# Redesigning a minibinder for a bacterial IrrE-like protein

The target was a bacterial IrrE N-terminal-like domain-containing protein.

Target sequence: MDQKYLLQAFEDLVQKLSIDLRYEKGDFSGGLCQMPNKTVLIINSKLPLEQKIRLIARELSHLKLNHIYIRPALRELIAEANRGN

Starting binder: QLNNSPITIRPSNGPKDREGQIAYIFLARVALPEVIKEGDEELRESLIEILEQLKEEMPGFKEEIEEILEEVRQ

The predicted pose of the binder on its target:
Amino acid sequence: MDQKYLLQAFEDLVQKLSIDLRYEKGDFSGGLCQMPNKTVLIINSKLPLEQKIRLIARELSHLKLNHIYIRPALRELIAEANRGN
Amino acid sequence: QLNNSPITIRPSNGPKDREGQIAYIFLARVALPEVIKEGDEELRESLIEILEQLKEEMPGFKEEIEEILEEVRQ
Repeated sequence: MDQKYLLQAFEDLVQKLSIDLRYEKGDFSGGLCQMPNKTVLIINSKLPLEQKIRLIARELSHLKLNHIYIRPALRELIAEANRGN
Repeated sequence: QLNNSPITIRPSNGPKDREGQIAYIFLARVALPEVIKEGDEELRESLIEILEQLKEEMPGFKEEIEEILEEVRQ
């Protein structure tokens, strides 16, 4: 329940940031491609919920989000993903 | 080096991991149609530099990388 709610909250955040989230199959965990007019976030669809959450939080931790409202719980997870991972 | 890198490609596993290398190619293919459509030389040069580096680091993917390079160069 907690992880499923967190994943949905991150997916909602990603959509509000106008990031094109795509679940794909492949021999990779995922990654991000940022271009002047488009940002795409790729996540392996077979990842466990916890790994999907960590991957989204980590990729968001590399973006400049300090001017955007983000729920405090998500902001903490994003900050934790940047530390030592 | 003052933020004039128009393309960022960042696999989750990093560039030395095989899964990260596969993700690099996948993400480069995601970027390719946008780079061609924009026609911006800086954008094209950035993608070419990434791909030339990857071709050197990932010889098992040389042919796939060359295909993308051919499309970027037109």

All structures and outcomes below were predicted by computation, and none was measured in an experiment.

## 1. I22G and L43D

Binder I22, in the first helix, rested against target D27, and binder L43, in the second, against target P36. With I22G and L43D, predicted affinity was far lower. Both contacts faded, as did that of binder A23 with target F28. Lost nonpolar surface probably mattered, and glycine may also have loosened the helix.

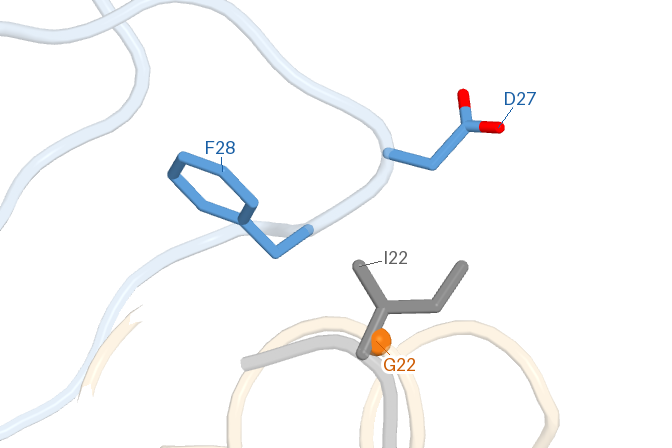
I22G beside target D27 and F28, with the old side chain gray, the new residue orange and target residues blue. Only one of the repeated predictions is pictured each time, with dashes for its possible hydrogen bonds; the discussion ignores those that don't recur across predictions.

## 2. R10Y and V30L

Binder R10 paired its backbone with target L32, formed a salt bridge with target E59 and touched target H62. Binder V30 met target V40. The R10Y/V30L candidate underperformed badly in silico and had no reliable bound arrangement. Tyrosine cannot keep the salt bridge, although crowding by leucine could also have been responsible.

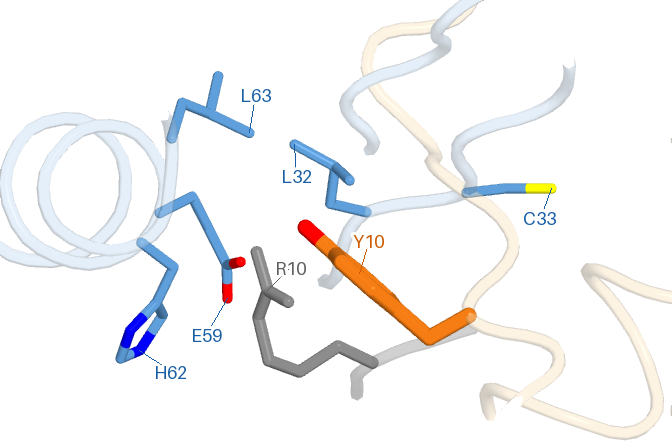
R10Y overlaid on the parent pose, near target L32, E59 and H62.

## 3. P6V and A23V

Valines replaced binder P6, which lay against target P36, and binder A23, which touched target F28. The pair was expected to hurt considerably. Yet both contacts persisted, V23 also reached target G30, and binder A31 met target M35. These contacts did not explain the loss.

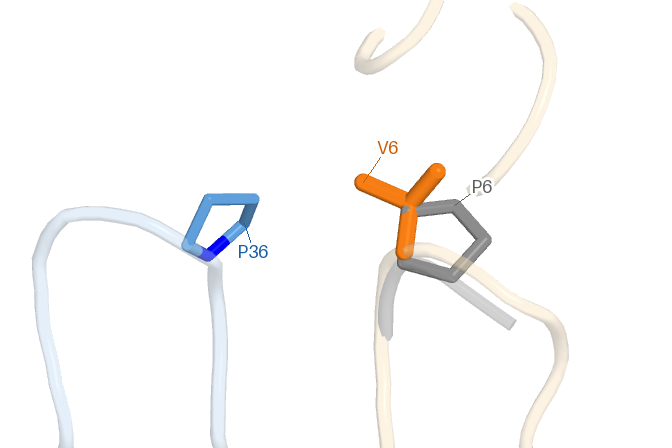
P6V beside target P36.

## 4. I22H and A23K

I22H and A23K changed neighboring helix residues that faced target D27 and F28, respectively. This candidate came out far behind in the prediction, and its placement was uncertain. A long, charged lysine may have fitted poorly where alanine had met the aromatic ring.

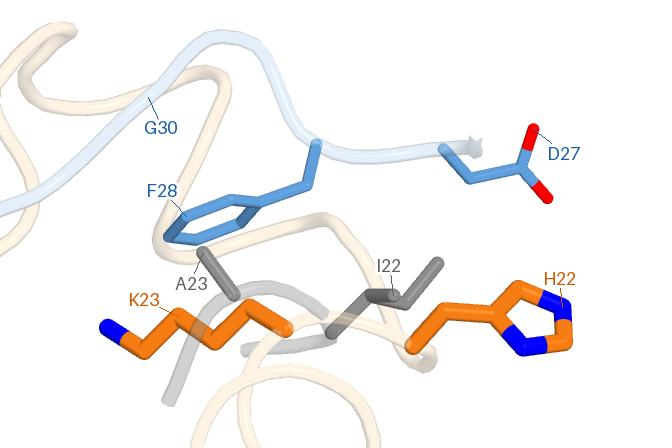
I22H and A23K near target D27, F28 and G30.

## 5. A23L and L27A

A23L enlarged the residue beside target F28, while L27A shortened one that covered target G31, L32, C33 and I42. Together they were predicted to impair binding severely. The binder shifted, placing L23 against target F28, G30 and I42, and A27 against target C33, M35 and V40. Binder T8 and R10 lost their backbone bonds to target Q34 and L32, and the salt bridge to target E59 broke. Moving bulk along the helix apparently pulled the binder's strand out of place.

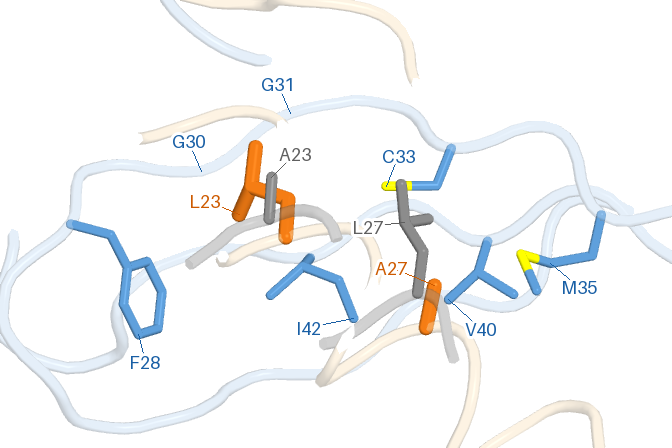
A23L and L27A near target F28, C33 and I42, with the old binder overlaid on the new pose.

## 6. R10L and L27I

R10L removed the charge paired with target E59, and L27I reshaped the side chain lying across target G31 to C33 and I42. Predicted affinity was much lower, and no dependable complex emerged. The missing salt bridge, isoleucine's branching near the backbone, or both could have been the cause.

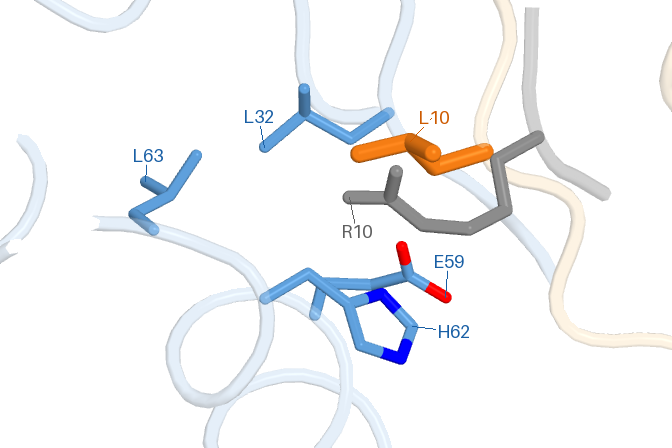
R10L near target L32, E59 and H62.

## 7. L27K and A31Q

L27K put a charge at that same leucine site, while A31Q enlarged a binder residue that only grazed target C33 and M35. In silico, the candidate underperformed heavily. It could not be placed with confidence, plausibly because this largely nonpolar patch offered little to polar side chains.

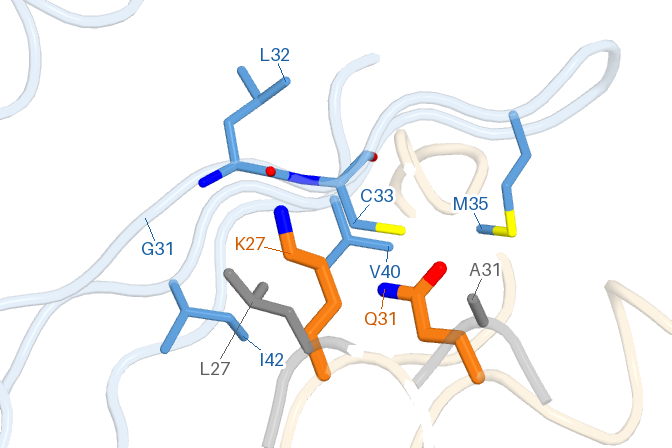
L27K and A31Q overlaid on the parent pose, near target C33, M35 and I42.

## 8. L27F and A31E

L27F and A31E brought a ring and an acid to the same binder sites, both near target C33. The prediction put this candidate far behind the parent sequence, again without a trustworthy pose. Phenylalanine may have been too bulky, or glutamate too costly to bury.

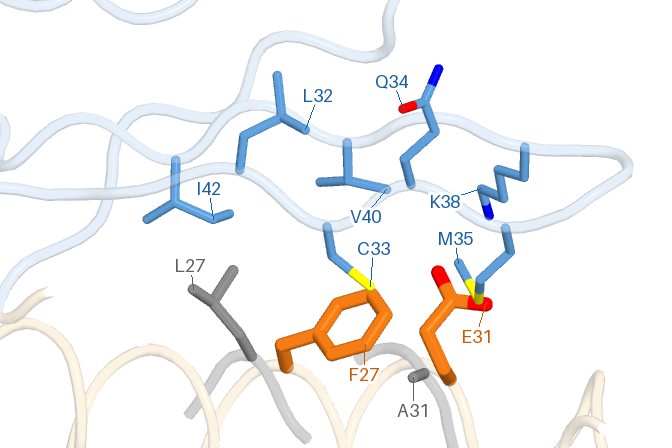
L27F and A31E overlaid on the parent pose, near target C33, M35 and V40.

## 9. S12A and E45Q

Binder loop residue S12 hydrogen-bonded to the backbone of target G30 and touched target L55, whereas binder E45 had no lasting contact. S12A with E45Q was predicted to improve binding and became the parent sequence. A12 retained the backbone pairing and the L55 contact, nestled against G30, and formed a hydrogen bond from its backbone to target R58. Binder N13 also bonded to target S29. Dropping the hydroxyl perhaps let the loop settle closer, though neither replacement was tested alone.

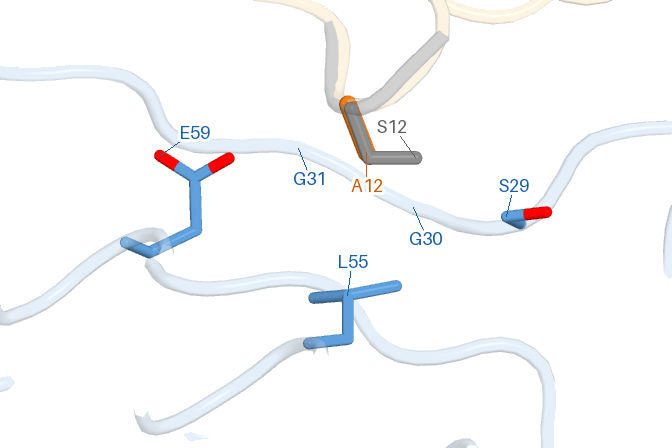
S12A near target S29, G30 and L55.

## 10. F26V and L27M

Binder F26 spanned target E24, F28 and I42, while binder L27 now covered target G31, L32 and I42. With F26V and L27M, predicted affinity was lower. M27 added target C33, but V26 reached only F28, and binder A12 lost target L55. Valine was probably too short to fill the ring's place, although methionine may have contributed.

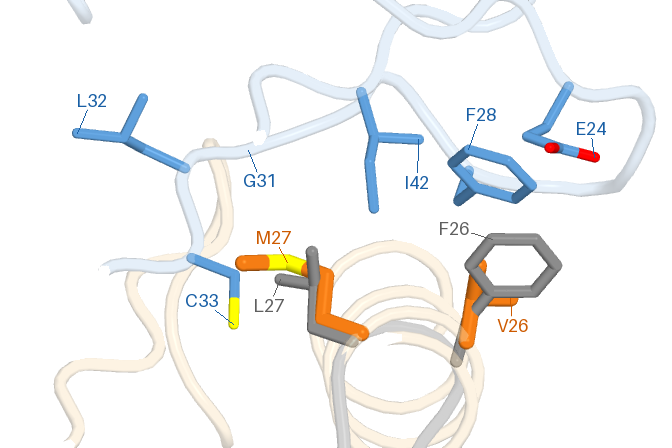
F26V and L27M near target E24, F28, C33 and I42.

## 11. E19K and I22H

E19K reversed the charge of a binder residue skimming target D27, F28 and S29, and I22H put a polar ring where isoleucine had touched D27. The candidate outperformed the parent sequence in silico and was carried forward. K19 lay against F28, which binder A23 no longer touched. H22 hydrogen-bonded to D27, and binder R18 gained a salt bridge to it. This acidic loop likely preferred positive charge and a polar partner. The result also pointed to A23K as the likelier problem in candidate 4.

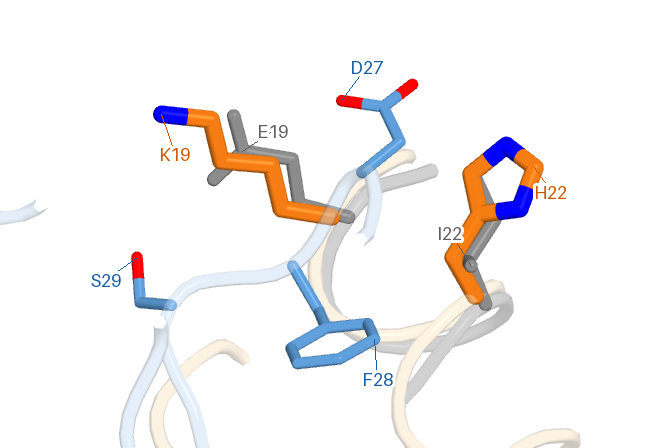
E19K and I22H beside target D27, F28 and S29.

## 12. P11A and E34Y

Binder P11 only brushed target G30 and G31, while binder E34 contacted target M35 and formed a salt bridge with target K38. P11A with E34Y left predicted affinity about level and was not kept. Y34 lay along target M35, P36 and K38 and bonded to the backbone of target N37, possibly offsetting the lost salt bridge.

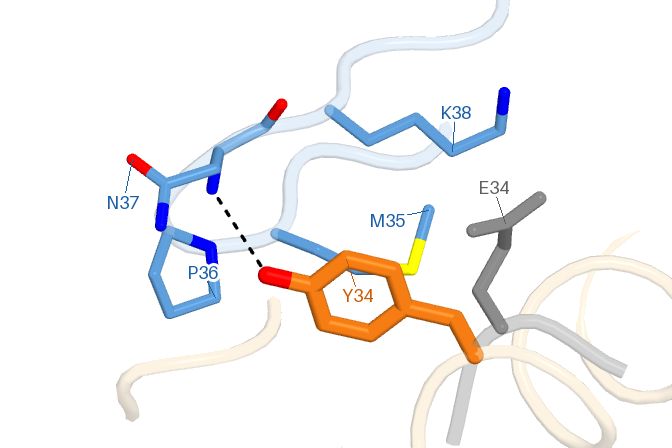
E34Y beside target M35, P36, N37 and K38.

## 13. E34Y and V35I

E34Y, at the site facing target M35 and K38, came here with V35I, where valine had made no sustained contact. The prediction was roughly a tie, so the parent sequence stayed. Y34 touched both of those residues and I35 reached M35, but binder R18 lost its salt bridge to target D27. Added packing may have balanced the lost charge pairing.

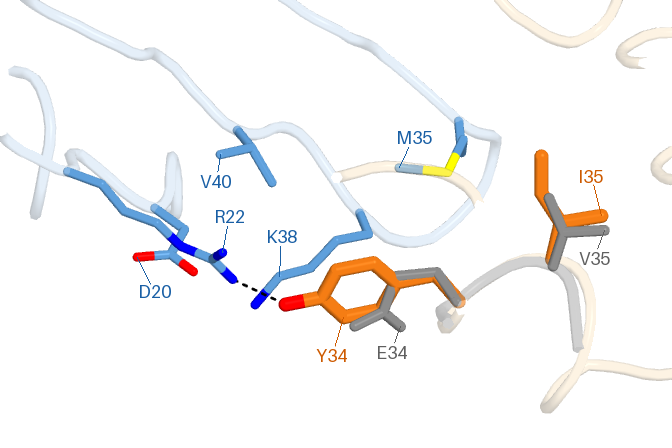
E34Y and V35I near target M35, K38 and V40.

## 14. F26L and E34Y

F26L removed the ring spanning target E24, F28 and I42, and E34Y again removed the acid paired with target K38. The combination was expected neither to help nor to hurt much, and was set aside. L26 held F28 and I42, while Y34 made the same contacts as in candidate 12. Binder A12 lost its bond to target R58. Gains and losses seemingly cancelled.

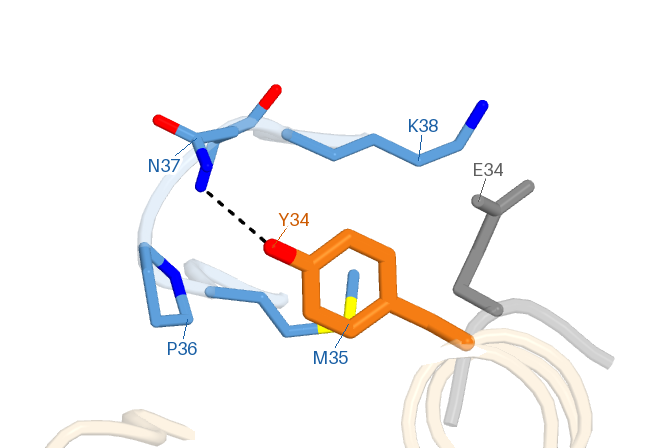
E34Y near target M35, P36, N37 and K38.

## 15. F26L and S46T

F26L, over target E24, F28 and I42, was paired with S46T, at a second-helix site lacking stable target contact. Predicted affinity hardly moved, and the parent sequence was retained. Leucine again gave up E24 but kept F28 and I42. Set beside candidate 10, this suggested that reaching I42 mattered more than aromaticity.

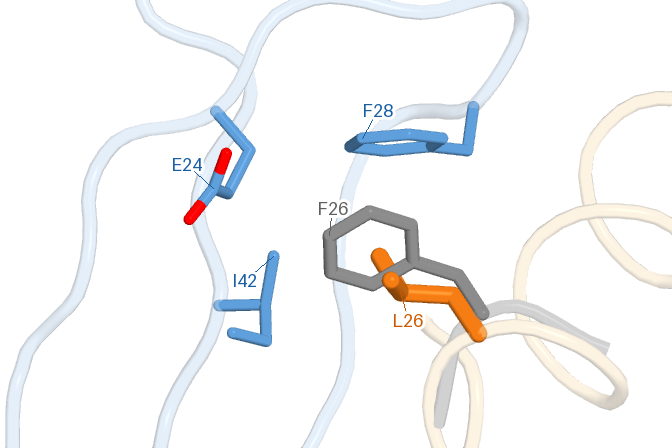
F26L beside target E24, F28 and I42.

## 16. V30A and V35I

V30A trimmed the binder residue resting on target V40, and V35I enlarged one with no regular partner. This candidate came out behind in the prediction. A30 lost V40 and merely grazed target R22, while I35 met target M35. Because V35I had appeared in a neutral candidate, the lost valine packing was the likelier cause.

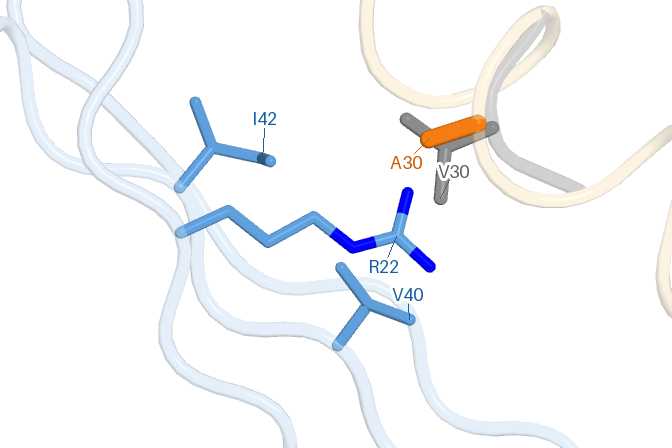
V30A near target R22, V40 and I42.

## What the predictions favor

The best design was candidate 11, carrying S12A, E19K, I22H and E45Q.

Final binder: QLNNSPITIRPANGPKDRKGQHAYIFLARVALPEVIKEGDEELRQSLIEILEQLKEEMPGFKEEIEEILEEVRQ

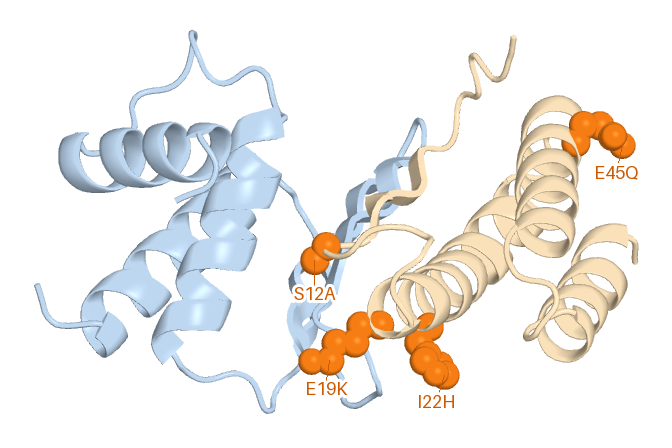
The final complex, with the target pale blue, the binder pale orange and changed side chains as orange spheres.

The predictions favored a binder whose backbone at positions 8, 10 and 12 paired with target Q34, L32 and G30, with arginine at 10 for target E59 and alanine at 12. On the first helix, they favored R18, K19 and H22 around target D27 and F28, a small alanine at 23, and nonpolar side chains over the target's strands: phenylalanine or leucine at 26, leucine at 27 and valine at 30. Binder position 34 accepted glutamate or tyrosine beside target M35 and K38.

They disfavored candidates that removed binder R10, enlarged A23, replaced L27, put larger polar residues at 31, or shrank positions 22, 26 or 30 to glycine, valine or alanine, respectively. P6V and L43D also appeared only in poorly predicted candidates. Since every replacement came in a pair, these single-position preferences remain inferences.